Student: The target is a bacteriocin immunity protein from Enterococcus, possibly just one domain of it, and the binder is a 91-residue minibinder.

Target sequence: MSKKSDEVNTILKLTDLALNDAEIRSDQQLTYLLIEIKKEALKGKVFYDYKRELSRYVSGFSRRNHFRVPEVLLKLMAIIKTPKAWSGL

Starting binder: SLERTIRRLESVHDNFLEKLFDLLEEHDTLKAAEIFKKYFDRALSVMYSAVAAAKAASASGSSGPSSSRIISTARSILDSLLDELREELAN

Which site does the binder cover?

Tutor: A largely helical surface, including target S55, V58, R63, L74 and M77, plus the loop carrying H66, F67, R68 and V69. The binder lays its first two helices across it. The structures and outcomes we discuss are all computed rather than measured, so real binding may differ.

Student: With that as the parent sequence, what does H13Y+K37Q do?

Tutor: It is predicted to impair binding. Binder H13, in helix 1, originally rests on target F67, and K37, in helix 2, on target E71 and L74. The mutant cannot be placed reliably, so its contacts offer no explanation.

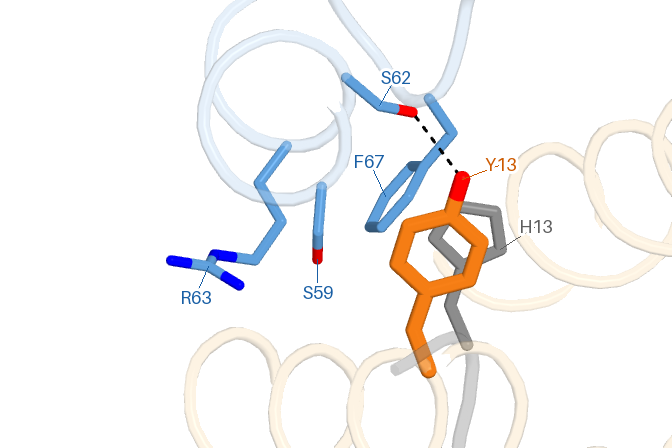
H13Y near target S59, S62, R63 and F67, with the old side chain gray, the new one orange and target residues blue. Throughout, dashed lines are the polar contacts of just the one model drawn; the text goes by what most predictions agree on, which may be fewer bonds.

Student: What about F40Y, in helix 2?

Tutor: The score is about level. The added hydroxyl allows hydrogen bonds to target S62 and the F67 backbone, but packing on target L74 disappears. Gain and loss may cancel, and F40 stays.

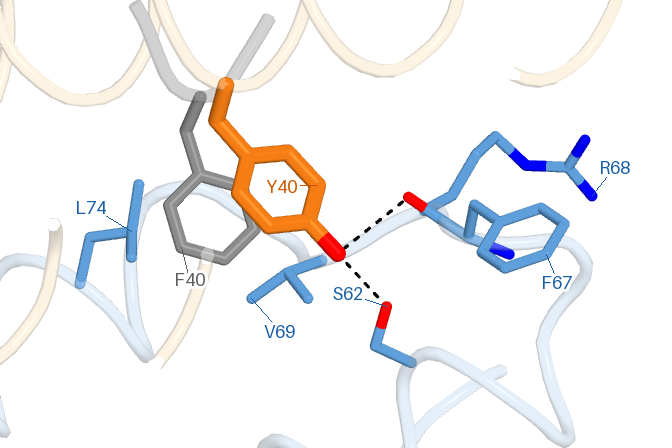
F40Y with target S62, F67, R68, V69 and L74.

Student: And D28G, in the loop between those helices?

Tutor: It is predicted to stabilize the complex greatly, and this mutant becomes the parent sequence. D28 lies against target K81, whereas glycine only grazes target A78. Elsewhere, binder E25 gains a hydrogen bond to target T82, and binder K37 one to the target's V69 backbone. A more flexible turn may let both helices settle.

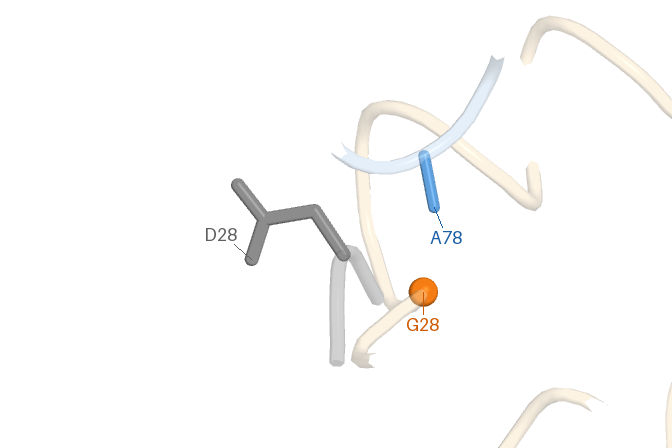
D28G near target A78, with the old binder laid onto the new pose.

Student: How does F21P+M47Y fare?

Tutor: It is far inferior by the score. F21, in helix 1, covers target S55, V58 and M77, and proline loses V58. Position 47, in helix 2, meets target F67 either way. Proline's tendency to break helices makes it the likelier cause, though the pair doesn't separate the two.

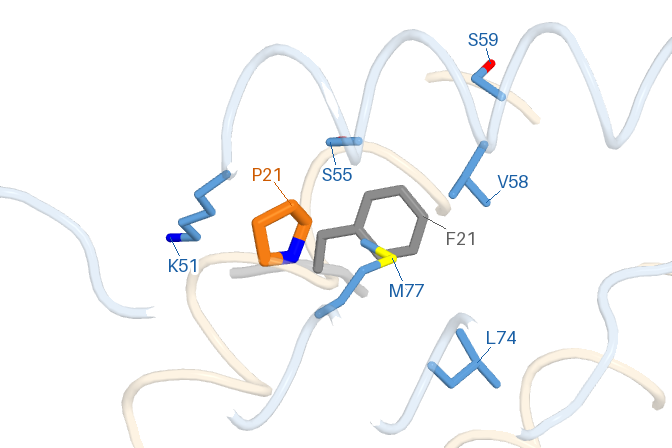
F21P among target S55, V58, S59 and M77.

Student: What happens with F40S+L44A?

Tutor: The pair is predicted to improve binding by a wide margin, and both mutations are carried forward. S40 gives up packing on target V69 and L74 and merely brushes the target loop, while A44 retains target F67 and R68. Binder E10 now reaches target F67, and binder L17 target V69. Less bulk on helix 2 may let that loop fit better, but neither mutation can take sole credit.

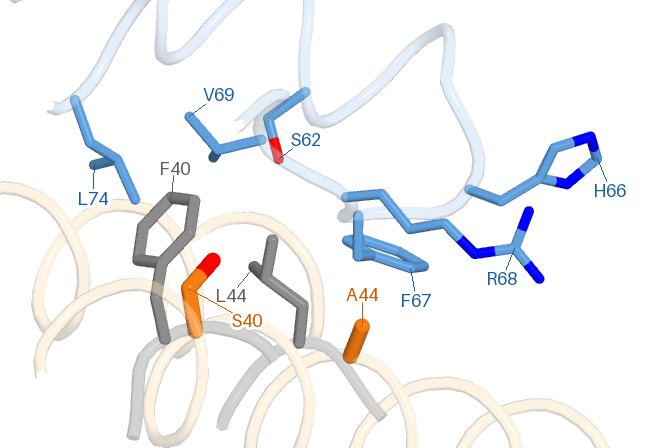
F40S and L44A beside target F67, R68, V69 and L74.

Student: And F36M+K37N, on the same helix?

Tutor: Predicted binding hardly moves, so the parent sequence stands. Position 36 skims target L74 either way. N37 keeps target E71 but loses L74 and the V69 backbone bond. New packing by binder L30, A33 and E34 may compensate.

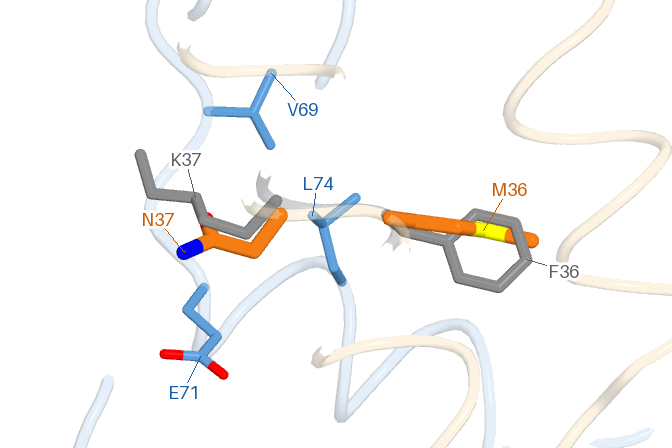
F36M and K37N with target V69, E71 and L74.

Student: What does H13N+H27E give?

Tutor: Much the same score, and neither is kept. N13 stays on target F67 and adds a hydrogen bond to target S62, without evident benefit. Position 27, late in helix 1, has no lasting target contact in either form.

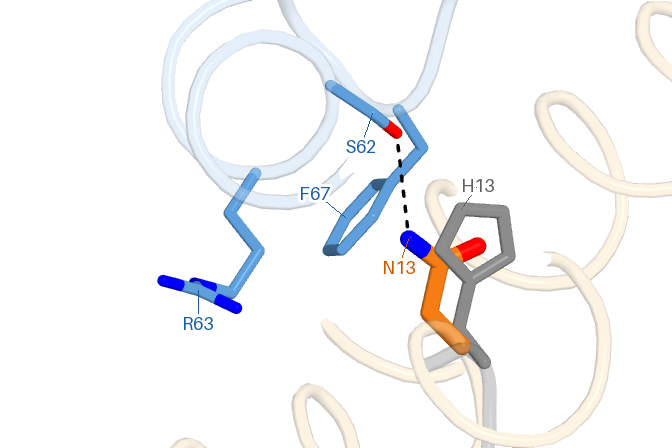
H13N near target S62, R63 and F67.

Student: How about G28E+S40V?

Tutor: The complex is predicted to be about as stable, so the parent sequence is unchanged. G28, which by now bonds to target K81 through its backbone, gives way to a salt bridge with that lysine. V40 packs against target V69 and L74. In this combination, an acidic turn and a modest hydrophobic side chain are tolerated.

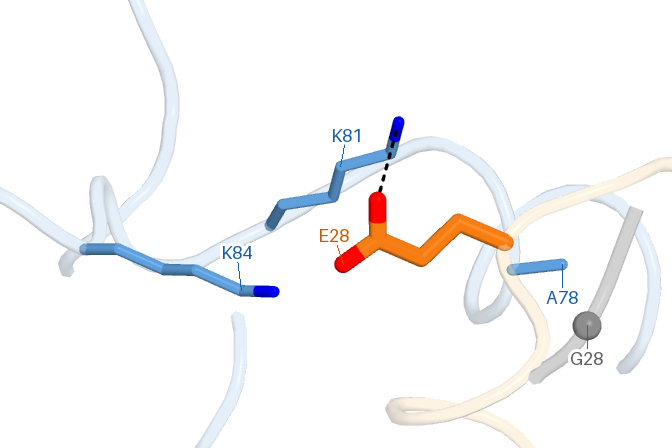
G28E with target A78, K81 and K84.

Student: And L24F, in helix 1?

Tutor: That is predicted to destabilize the complex. Leucine nestles against target L74, M77 and A78, while phenylalanine loses M77. The rigid ring probably fits this hydrophobic patch less well.

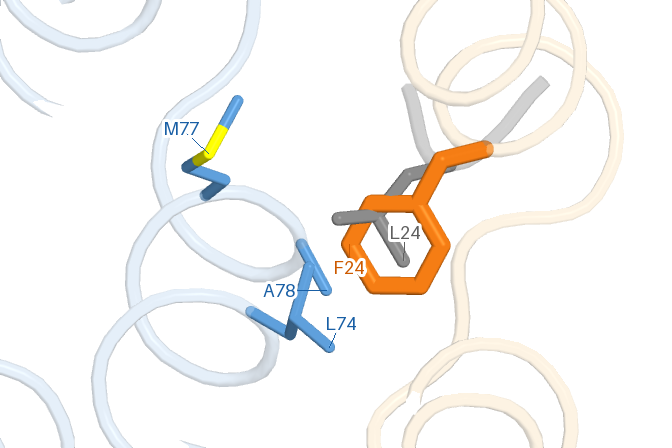
L24F against target L74, M77 and A78.

Student: What comes of F36A+Y48Q?

Tutor: It is superior by the score and becomes the parent sequence. Y48, in helix 2, has lost its starting hydrogen bond to the target's H66 backbone, and glutamine's flexible amide restores it. Position 36 still only skims target L74. Binder E25 also gains a salt bridge to target K51, and binder L30 and A33 add packing on target I79 and L74. Either mutation could be responsible.

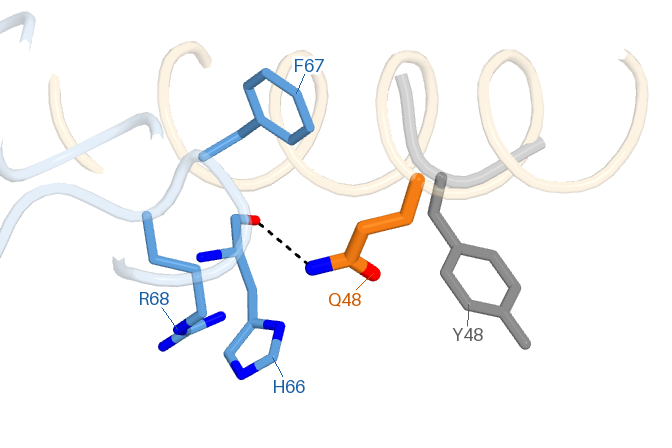
Y48Q beside target H66, F67 and R68.

Student: What about H13W+A33F?

Tutor: The mutant is predicted to impair binding. W13 keeps target F67 and hydrogen-bonds to S62, while position 33, in helix 2, trades target L74 for E71. Binder L24 loses target L74 and M77, suggesting that added bulk pries the surfaces apart, though which ring does so is unclear.

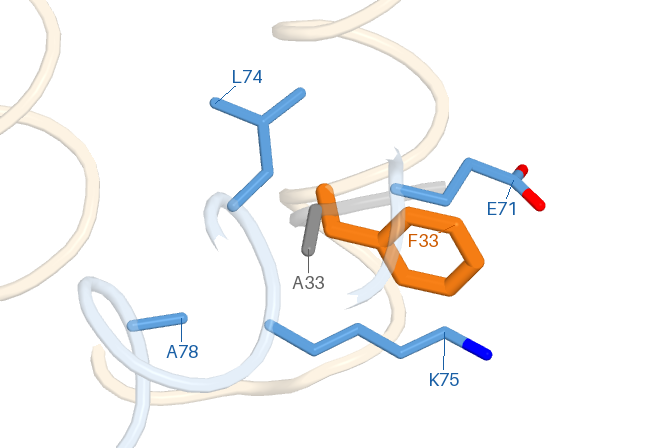
A33F with target E71, L74, K75 and A78.

Student: And E25V+S40Y?

Tutor: It is inferior by the score. E25, in helix 1, holds target K51 by a salt bridge and T82 by hydrogen bonds, and valine can make neither. Y40 gains a hydrogen bond to target S62 and packing on R68, V69 and L74, but binder L17 loses target V69. The missing polar links, renewed crowding or both could explain it.

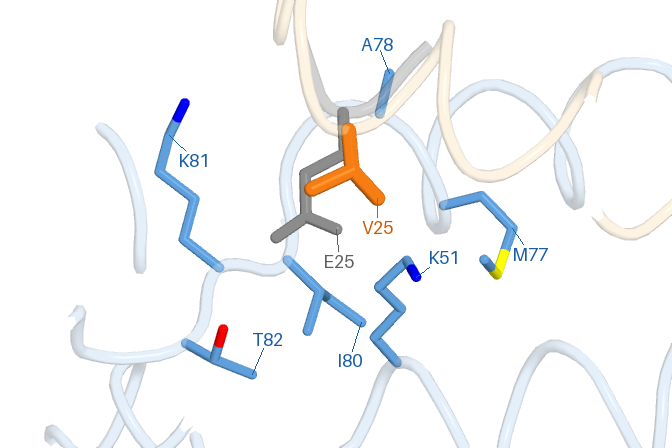
E25V near target K51, M77 and T82.

Student: What is the effect of S45R+S66T?

Tutor: Essentially none on the score, and neither is retained. Binder positions 45, in helix 2, and 66, in a loop, make no consistent contact with the target before or after.

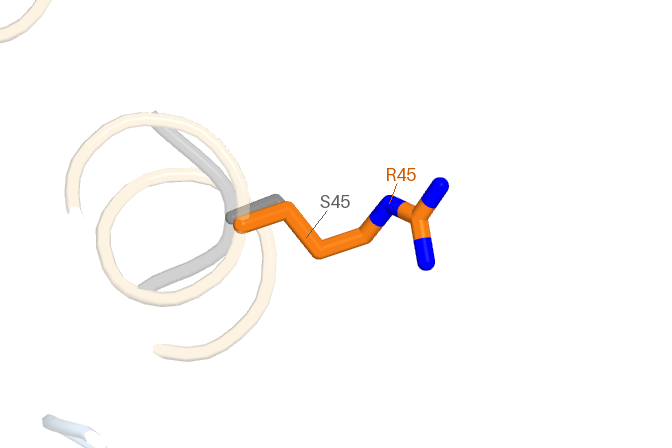
S45R, with no target residue close enough to draw.

Student: How does L20R+E25L compare?

Tutor: It is predicted to destabilize the complex. R20, in helix 1, leans on target L74 more than leucine does, bringing a charge near a hydrophobic patch. L25 touches target K51 but forfeits the salt bridge and the T82 bonds. Both mutants lacking E25 fall behind, which suggests the glutamate matters, although each carries a second mutation.

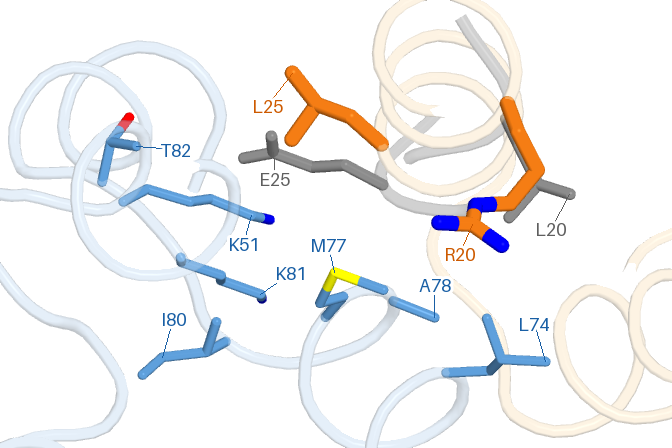
L20R and E25L with target K51, L74, M77 and T82.

Student: And L20V+L30F?

Tutor: It roughly ties with the parent sequence, which stays. V20 loses a faint contact with target L74. F30, early in helix 2, keeps leucine's contacts with target T10, K75 and I79 and adds L14, so there seems to be room for a ring here.

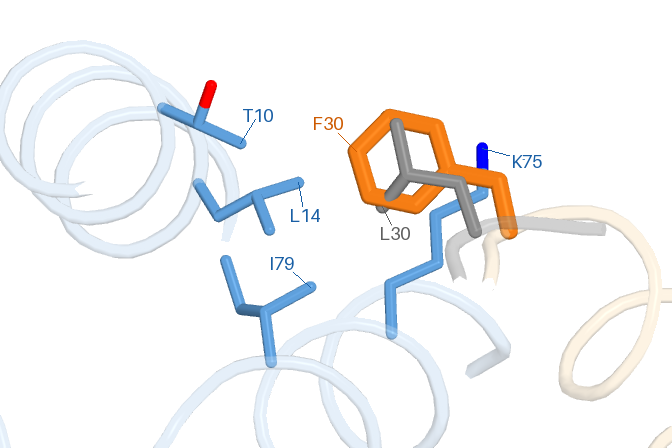
L30F among target T10, L14, K75 and I79.

Student: What does E34D do?

Tutor: Predicted binding is about unchanged, and E34 remains. This helix 2 side chain gets shorter but still places a negative charge near target E71, so any repulsion presumably persists.

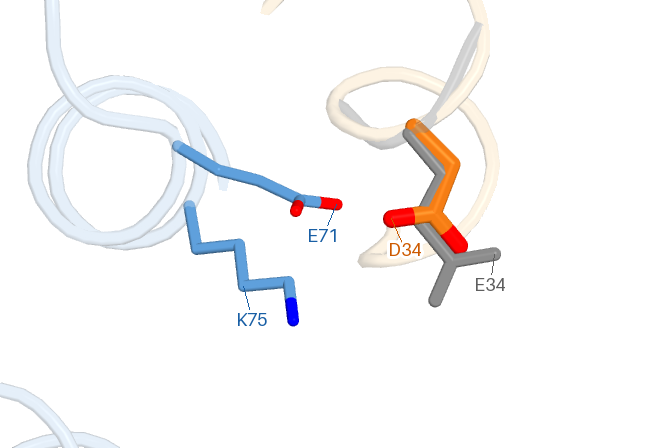
E34D near target E71 and K75.

Student: How about K37H+M47Y?

Tutor: The pair is predicted to impair binding. H37 preserves lysine's bond to the target's V69 backbone and its packing on E71 and L74, and Y47 stays on target F67, so the local contacts don't explain it. Binder E10, L17 and L24 lose packing on target R63, S59 and M77 respectively, perhaps because helix 1 shifts.

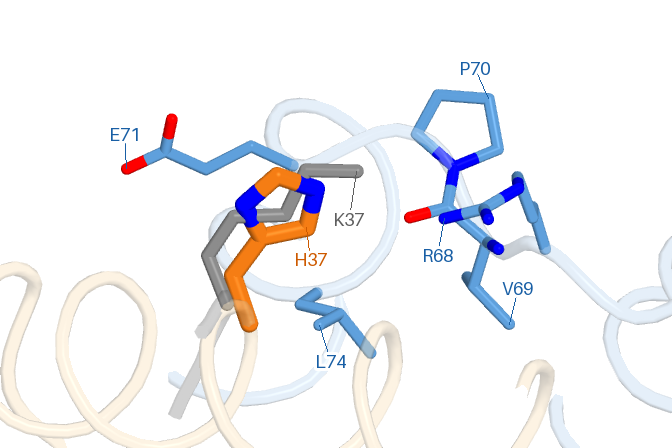
K37H with target R68, V69, E71 and L74.

Student: Which design ranks highest overall?

Tutor: The one carrying D28G+F36A+F40S+L44A+Y48Q. It is far superior to the start by the score, and its interface is predicted with confidence.

Its sequence: SLERTIRRLESVHDNFLEKLFDLLEEHGTLKAAEIAKKYSDRAASVMQSAVAAAKAASASGSSGPSSSRIISTARSILDSLLDELREELAN

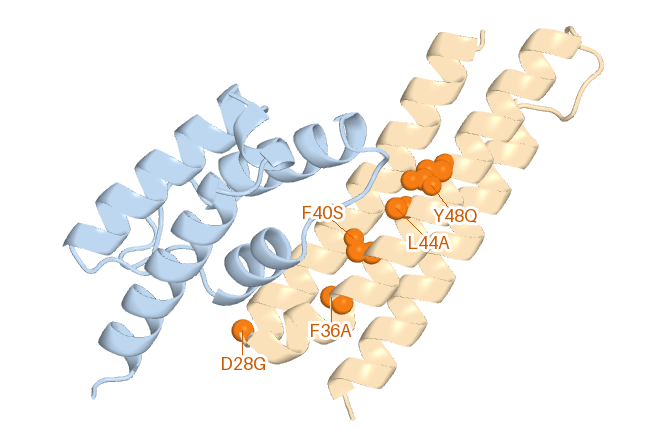
The final complex, with the target pale blue, the binder pale orange and side chains that differ from the start as orange spheres.

Student: So what does this target want from a binder?

Tutor: On helix 1, the predictions favor a hydrophobic stripe of L17, F21 and L24 over target V58, V69, L74 and M77. Acidic residues flank it, with D14 pairing with target R63, and E25 with target K51 and T82. Glycine suits the following turn.

On helix 2, they favor L30 and a small A33 against the target helix bearing L74 and K75, and small side chains at 40 and 44 together, facing the target loop. Binder K37 and Q48 donate hydrogen bonds to that loop's backbone, D41 pairs with target R68, and binder M47 and V51 join E10 and H13 around target F67.

They disfavor phenylalanine at binder position 24. With less certainty, because the mutations come in pairs, they also disfavor proline at 21, hydrophobic replacements at 25, large rings at 13 or 33, and tyrosine at 47. An extra contact often brings no predicted gain, and side chains that let both helices sit well appear to matter more.